Designing a minibinder against the IS66 accessory protein TnpB

The target was TnpB, an accessory protein of an IS66 family insertion sequence from Accumulibacter sp. Its site comprised an exposed strand edge and the neighboring, largely nonpolar surface. Nothing was measured in a laboratory: all structures and outcomes were computed.

Target sequence: MIALSTRLRVWVASEPADFRCSIDGLARRVRQTLAEDPFSGALFVFRNRRRTAVKLLVYDGQGFWLCQKRLSQGRFSFWPEASPGQVLAPHALAVLLSGGDHAAAGGRRQWPSGSTRSA

Starting binder, 63 residues: MIFDFSKFKGIPLELLEAFSEGFDEIIFAKNGNEVRLKNLKDKSSKERKEILKEAKRRIRELQ

Backbone model:
């Protein structure tokens, strides 16, 4: 699990992104969809259209990091709904990224069938 | 772990280790060059640490 500081801004895009695009494509989407600066050092989080993978994009002052988590089963079905995106606390991001391995029960949007786990 | 990415020149090794545990693939990109780490979930903790040392060496060479 990734533990992040409370000072770090985490933007989660509510709309899916095309994961065939390059890092430059995702950076462009940060500007166009979220109206944010991809070079700011904030973490930008995207889900693909199939809801089977998540990508995290961050600029570290020298270059871009792109990290991908792909589910072997199930989907990232619990996702922030505020359009065009939502700032999450780092602990909420950790829960969101754990969606392939566990889920907390909460409302009608839960992880796909076959896996429900406490964090 | 408390990191302000705007203060670092590159990602510290311990943060990169945490990323390798949480993600299946990690890519660093600068000036059209990439260092790509794949299949990280298939590696032991020791293997990931060695992969990350080599990746960090390659990343420094891009700079």
């Amino acid at each position: 699990m990734i533990a992040l500081s409370t000072r770090l801004r985490v933007w989660v895009a509510s709309e899916p992104a095309d994961f065939r695009c390059s890092i430059d494509g995702l950076a462009r989407r940060v500007r166009q969809t979220l109206a944010e600066d991809p070079f700011s050092g904030a973490l930008f989080v995207f889900r693909n259209r199939r809801r089977t993978a998540v990508k995290l994009l961050v600029y570290d002052g020298q270059g871009f990091w792109l990290c991908q988590k792909r589910l072997s089963q199930g989907r990232f079905s619990f996702w922030p709904e505020a359009s065009p995106g939502q700032v999450l606390a780092p602990h909420a991001l950790a829960v969101l990224l754990s969606g392939g391995d566990h889920a907390a029960a909460g409302g009608r949007r839960q992880w796909p069938s076959g896996s429900t786990r406490s964090a | 772990m408390i990191f302000d990415f705007s203060k670092f020149k590159g990602i510290p090794l311990e943060l990169l280790e945490a990323f390798s545990e949480g993600f299946d693939e990690i890519i660093f990109a600068k000036n059209g060059n990439e260092v790509r780490l794949k299949n990280l979930k298939d590696k032991s903790s020791k293997e990931r640490k060695e992969i990350l040392k080599e990746a960090k060496r390659r990343i420094r060479e891009l700079q």

The binder's first strand paired with target Phe64, Leu66 and Gln68, while its first helix and nearby loops lay against the sheet. Each round made replacements in the reference, the best binder so far, initially the starting design.

Round 1 made Phe23Tyr/Asp24Thr. Phe23, in a loop, had packed against target Leu56, Cys67, Gln68 and Lys69, and Asp24 had paired with the Gln68 backbone. Incorporating both was predicted to reduce affinity. The binder shifted, tyrosine kept only target Lys69, and threonine paired with Arg70 instead. The added hydroxyl may have suited the nonpolar patch poorly.

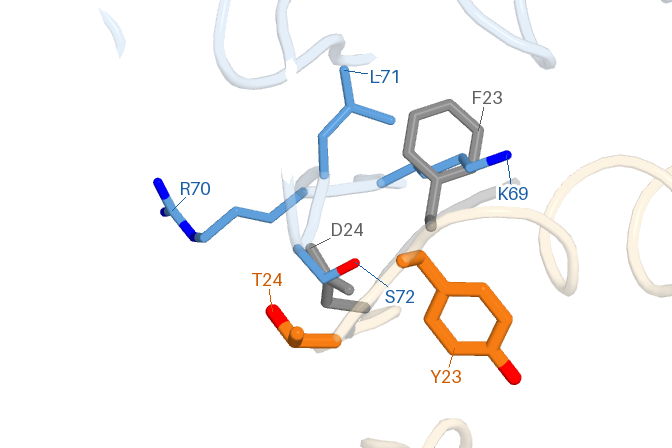
Phe23Tyr/Asp24Thr near target Lys69, Arg70 and Ser72, with the old binder overlaid on the new pose, old side chains gray, new ones orange and target residues blue. Here and below, any dashes link polar atoms that lie close in one sampled model; the text goes by what most predictions agree on, which may be fewer bonds.

Round 2 made Phe5Trp/Phe23Ile. Phe5, in the opening loop, had touched target Leu8, Val58 and Asp60, and Phe23 had covered the patch around Cys67. Here predicted binding fell. The pose moved, tryptophan found no steady contact, and isoleucine only grazed the patch, suggesting too much bulk at one position and too little reach at the other.

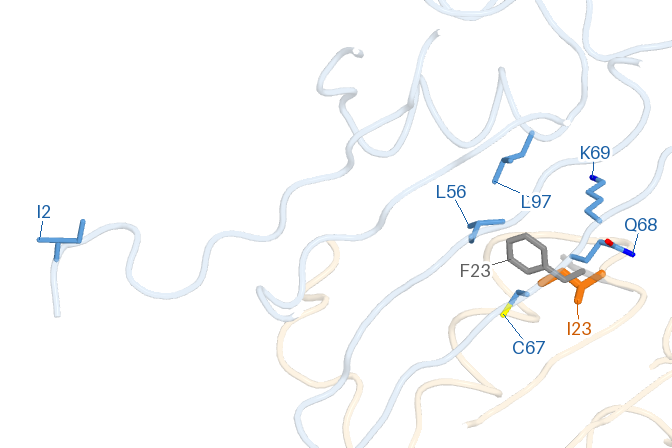
Phe23Ile beside target Leu56, Cys67, Gln68 and Lys69.

Round 3 made Leu16Ala/Asp24Lys. Leu16, on the first helix, had rested on target Trp65, and Asp24 had bonded to the Gln68 and Arg70 backbones. The pair was classed as strongly affinity-reducing in the model, which gave no reliable complex. Alanine probably left the indole uncovered, while lysine may have been repelled by target Lys69 and Arg70.

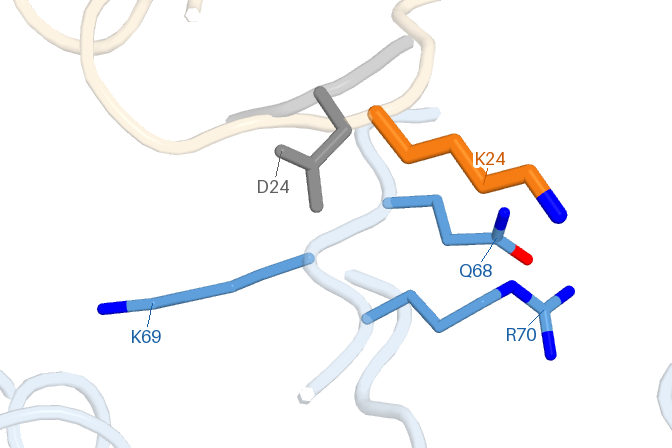
Asp24Lys, laid onto the earlier pose, near target Gln68, Lys69 and Arg70.

Round 4 made Ile2Thr/Asp24Ser. Ile2 had touched target Ser5, and Asp24 had opened the paired strand. This set underperformed the reference in the prediction. The binder shifted, threonine had no steady partner, and serine held target Gln68 but not Arg70. Aspartate's charge may suit this basic corner better.

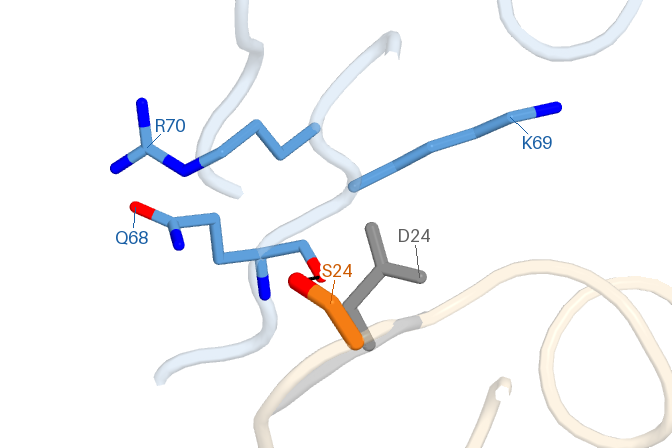
Asp24Ser beside target Gln68, Lys69 and Arg70.

Round 5 made Ile11Thr/Leu16Tyr. Both old side chains had packed on target Trp65, and Ile11, in a loop, had also contacted Asp60. The resulting sequence was predicted to bind more loosely. In the shifted pose threonine merely brushed the indole and tyrosine lacked stable contacts, perhaps because one was too polar and the other too bulky.

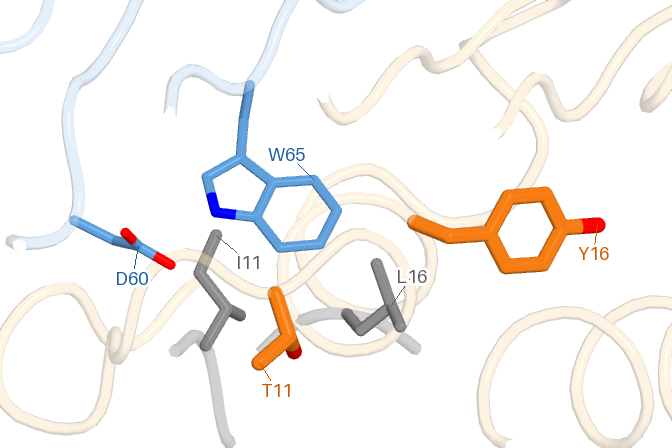
Ile11Thr/Leu16Tyr near target Asp60 and Trp65.

Round 6 made Lys9Gln/Phe19Tyr. Lys9 had grazed target Gln62, and Phe19, on the first helix, had packed against Cys67. Incorporating these was expected to reduce affinity. The binder moved, glutamine skimmed target Asp60, and tyrosine lay on Leu97 instead of Cys67. A larger, more polar ring plausibly fitted the sheet less well.

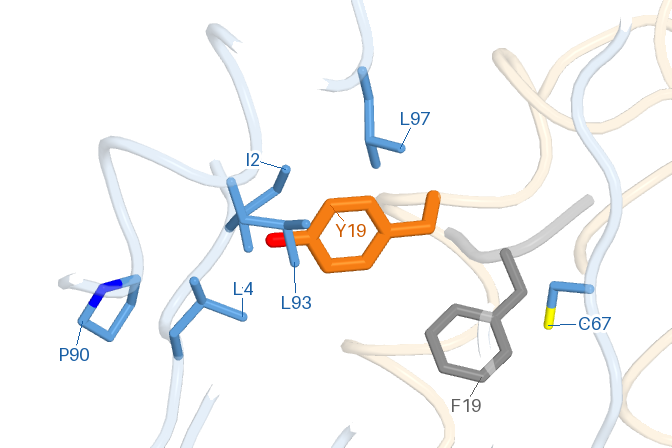
Phe19Tyr with target Cys67, Pro90, Leu93 and Leu97.

Round 7 made Ile2Ala/Ala18Leu, where the old residues had touched target Ser5 and, faintly, target Ile2, respectively. Here predicted binding held about steady. Neither new residue kept a contact, suggesting both positions were peripheral, although the pose shifted and binder Asp24 gained a salt bridge with target Arg70.

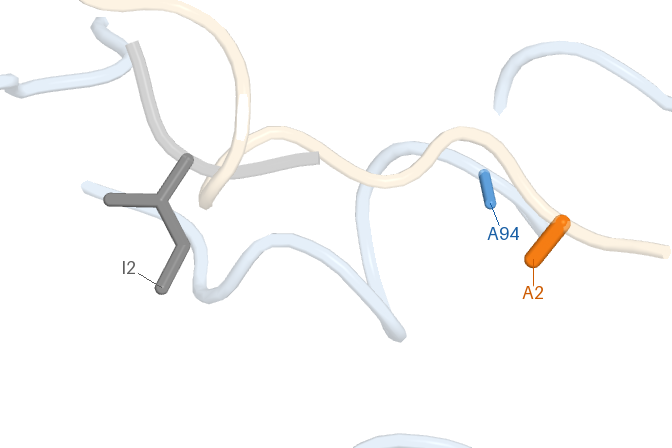
Ile2Ala near target Ala94, with the old binder overlaid on the new pose.

Round 8 made Phe28Tyr/Lys30Glu on the paired strand. Phe28 had packed on target Gln62, Gly63 and Trp65, while Lys30 had scarcely reached Gln62. The pair was classed as affinity-enhancing in the model and became the reference. Tyrosine lay against target Gly63, Phe64 and Trp65, and glutamate against Gln62. A shift brought the second helix into play, with binder Leu52 on target Trp65 and binder Lys56 forming a salt bridge to target Asp60. These gains probably outweighed contacts lost by binder Phe5 and Ile11.

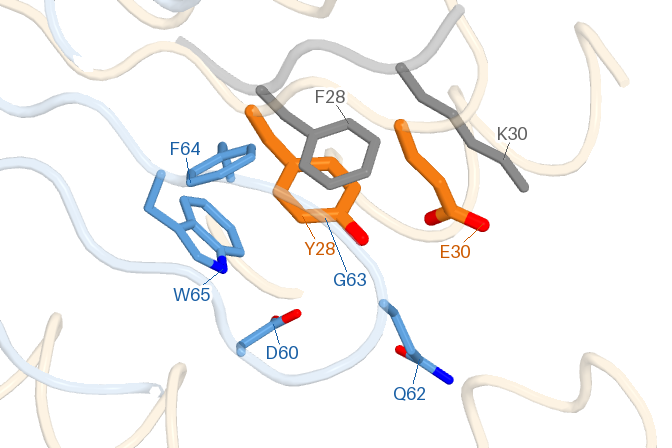
Phe28Tyr/Lys30Glu beside target Asp60, Gln62, Gly63, Phe64 and Trp65.

Round 9 made Leu16Met/Phe19Leu. In the new reference these helix positions touched target Trp65 and Leu56, respectively. The set outperformed the reference in the prediction and replaced it. Both contacts persisted, and binder Ile11 and Asp24 gained packing on target Asp60 and Lys69. Flexible aliphatic side chains may have let the helix settle more closely.

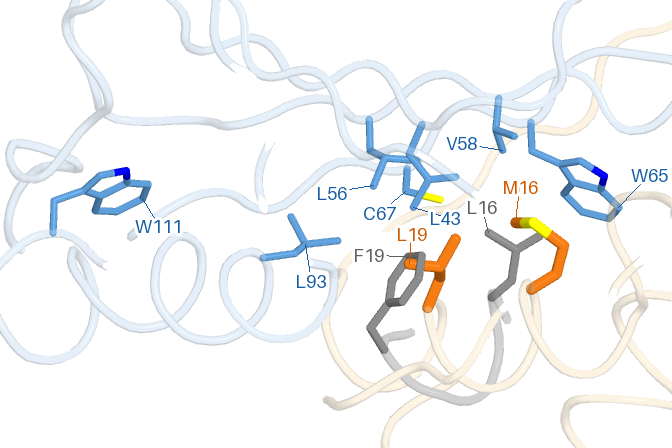
Leu16Met/Phe19Leu among target Leu43, Leu56, Val58, Trp65 and Cys67.

Round 10 made Ser6Asp/Phe8Ile/Arg60Tyr. Ser6 and Arg60 had grazed target Thr6 and Gln62, respectively, and Phe8 had no steady partner. This sequence was predicted to bind about as tightly and was not kept. Aspartate formed a salt bridge with target Arg7, while the others made no lasting contact. An exposed charge pair often adds little, because water competes for both partners.

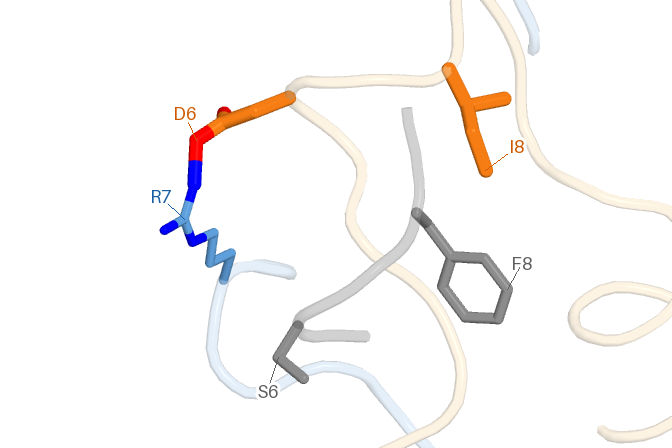
Ser6Asp/Phe8Ile near target Arg7, with the old binder overlaid on the new pose.

Round 11 made Met16Ala/Glu25Met. Met16 had covered target Trp65, and Glu25 had hydrogen-bonded to Gln68 while also pairing with its backbone. Incorporating both was predicted to reduce affinity sharply. No dependable pose emerged. As in round 3, alanine at binder position 16 was a likely cause, though losing glutamate's hydrogen bond could have contributed.

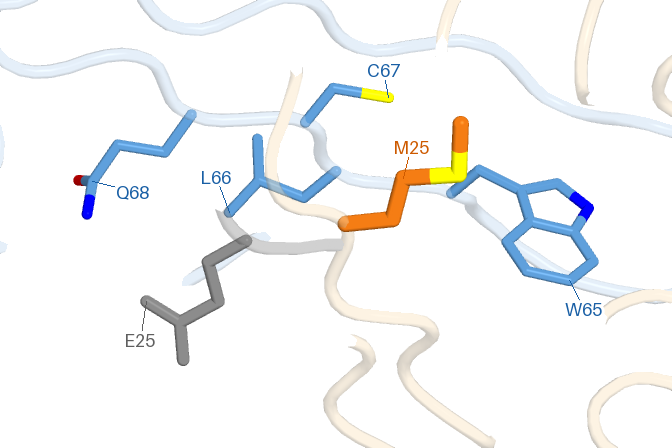
Glu25Met, laid onto the earlier pose, beside target Trp65 through Gln68.

Round 12 made Phe5Leu/Ile11Val/Glu30Leu. Phe5 had touched target Leu8, Ile11 had touched Val58 and Asp60, and Glu30 had touched Gln62. Here predicted binding rose, and the variant became the reference. Leu5 added target Pro90, Val11 added Gly41, and Leu30 moved onto Gly63. Binder Tyr28 also gained a hydrogen bond to target Asp60. Smaller nonpolar residues may have seated the loop better, although no replacement was tested alone.

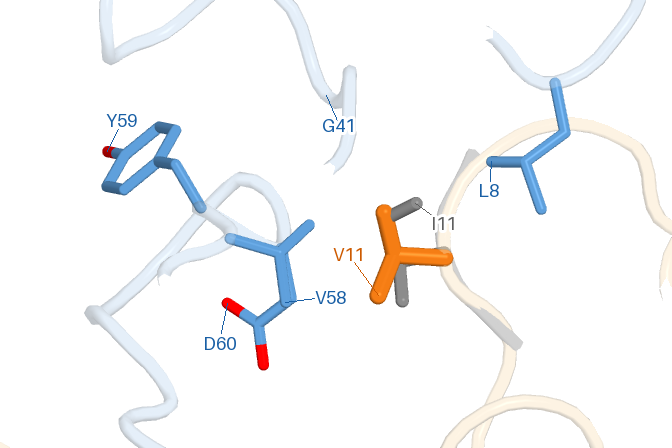
Ile11Val among target Leu8, Gly41, Val58, Tyr59 and Asp60.

Round 13 made Met1Asp/Gly22Glu. Met1 had no steady contact, and Gly22, ending the first helix, had brushed target Lys69. The pair was classed as affinity-reducing in the model. Aspartate stayed free, glutamate met target Ile2, and the binder shifted, losing the Leu52 packing and Lys56 salt bridge from its second helix. Glycine may have been needed for the tight turn into the strand.

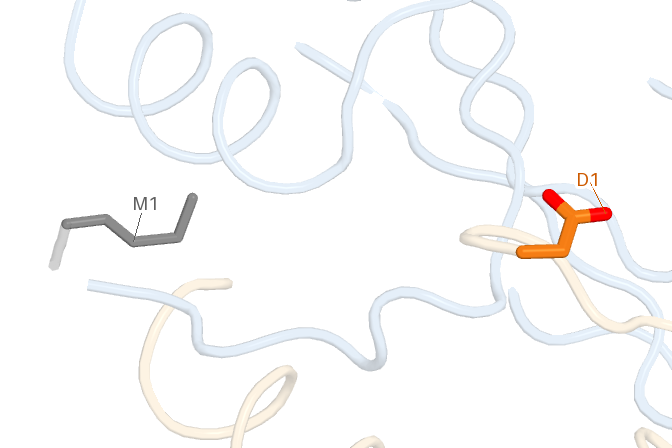
Met1Asp, with the old binder overlaid on the new pose and no target residue near enough to draw.

Round 14 made Ile27Phe/Arg60Ala. Ile27 had both paired with and packed against target Leu66, and Arg60 had only grazed Gln62. This set fell far below the reference in the prediction. Phenylalanine kept those contacts and added target Ile23, alanine had no steady partner, and binder Val11 lost target Val58 and Asp60. The contacts did not readily explain so large a drop.

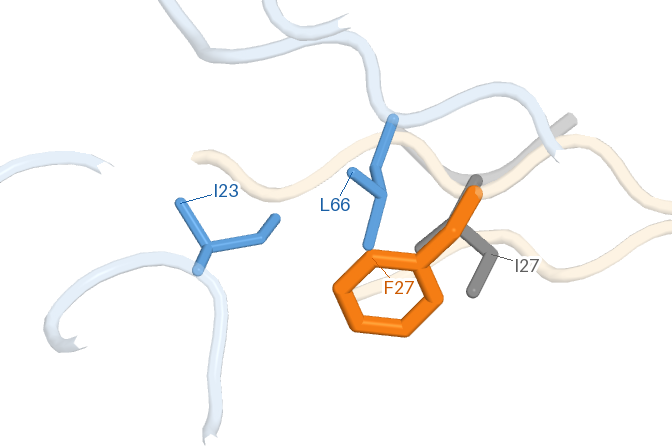
Ile27Phe against target Ile23 and Leu66.

Round 15 made Phe3Leu/Leu30Glu. Phe3 had lacked a steady partner, and Leu30 had rested on target Gly63. The sequence was predicted to bind with much the same tightness and was set aside. Leu3 skimmed target Leu93, Ala94 and Leu97, and glutamate touched Gln62 and Gly63. Binder Lys56 regained a hydrogen bond to target Gln62 while binder Tyr28 lost its own to Asp60, apparently an even trade.

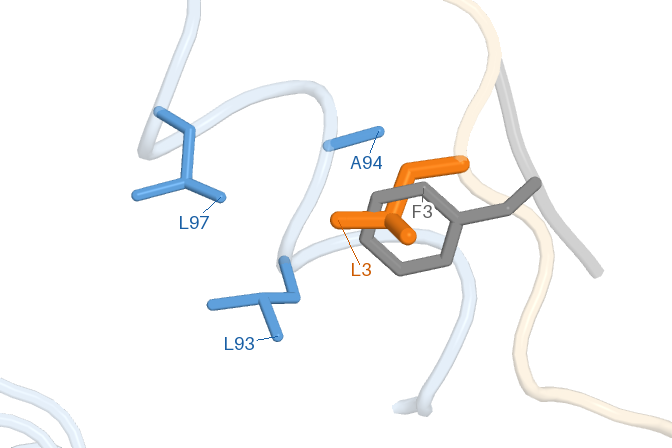
Phe3Leu near target Leu93, Ala94 and Leu97.

Round 16 made Gly10Asn/Phe23Asp/Tyr28Ser. Gly10 had brushed target Thr6 and Leu8, Phe23 had spanned Leu56, Cys67 through Lys69, and Leu97, and Tyr28 had contacted Asp60 and Gly63 through Trp65. Incorporating the set was expected to reduce affinity greatly. The model could not place the binder with confidence, probably because aromatic packing had gone from both ends of the strand.

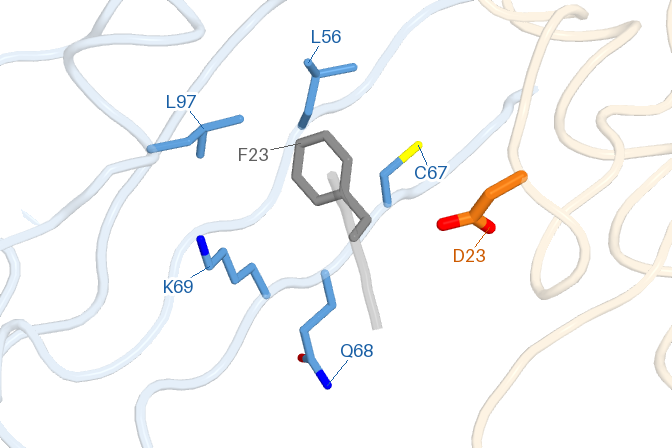
Phe23Asp, laid onto the earlier pose, near target Leu56, Cys67, Lys69 and Leu97.

Round 17 made Leu13Glu/Met16Tyr/Phe23Asp. Leu13 had grazed target Trp65, Met16 had packed on it, and Phe23 had covered the Leu56 patch. Here predicted binding fell steeply, again without a credible pose. Placing carboxylates by nonpolar surfaces was probably costly, and tyrosine at binder position 16 had already accompanied a loss in round 5.

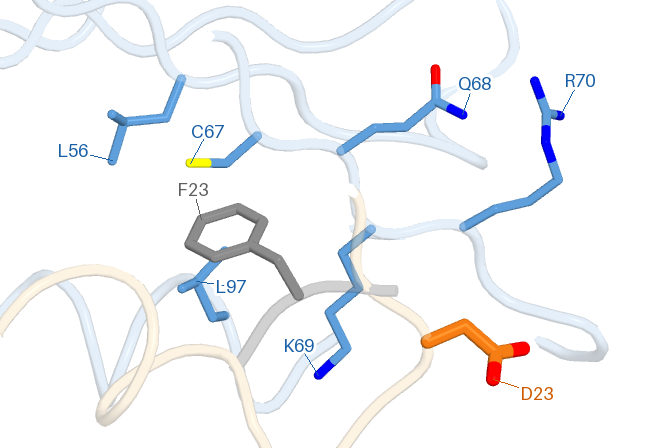
Phe23Asp, laid onto the earlier pose, beside target Leu56, Cys67 through Arg70, and Leu97.

The best design was that of round 12, carrying Phe5Leu/Ile11Val/Leu16Met/Phe19Leu/Phe28Tyr/Lys30Leu. It was predicted to bind far better than the start, with a confidently modelled interface.

Final binder: MIFDLSKFKGVPLELMEALSEGFDEIIYALNGNEVRLKNLKDKSSKERKEILKEAKRRIRELQ

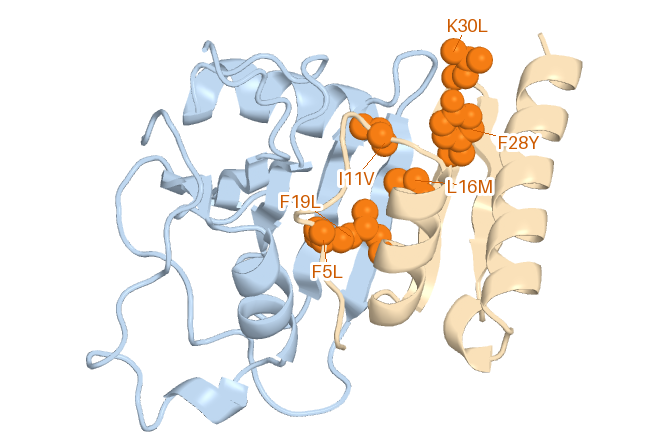
The final complex, with the target pale blue, the binder pale orange and side chains differing from the start as orange spheres.

Although replacements were always tested in groups, the predictions favored a consistent arrangement. Binder residues 24 to 29 paired with target Phe64, Leu66 and Gln68, preferably keeping Asp24, Glu25 and Ile27. Binder Phe23 covered the patch around target Leu56 and Cys67, and binder Tyr28 lay by target Trp65 and Asp60. Methionine at binder position 16 and Leu52 also packed on that tryptophan, while binder Lys56 met the aspartate. Modest aliphatic side chains suited binder positions 5, 11 and 19, and position 30 accepted leucine or glutamate. The predictions disfavored designs that replaced binder Phe23, Asp24 or Gly22, put alanine or tyrosine at position 16, made position 11 polar, or introduced larger rings at 5, 19 or 27.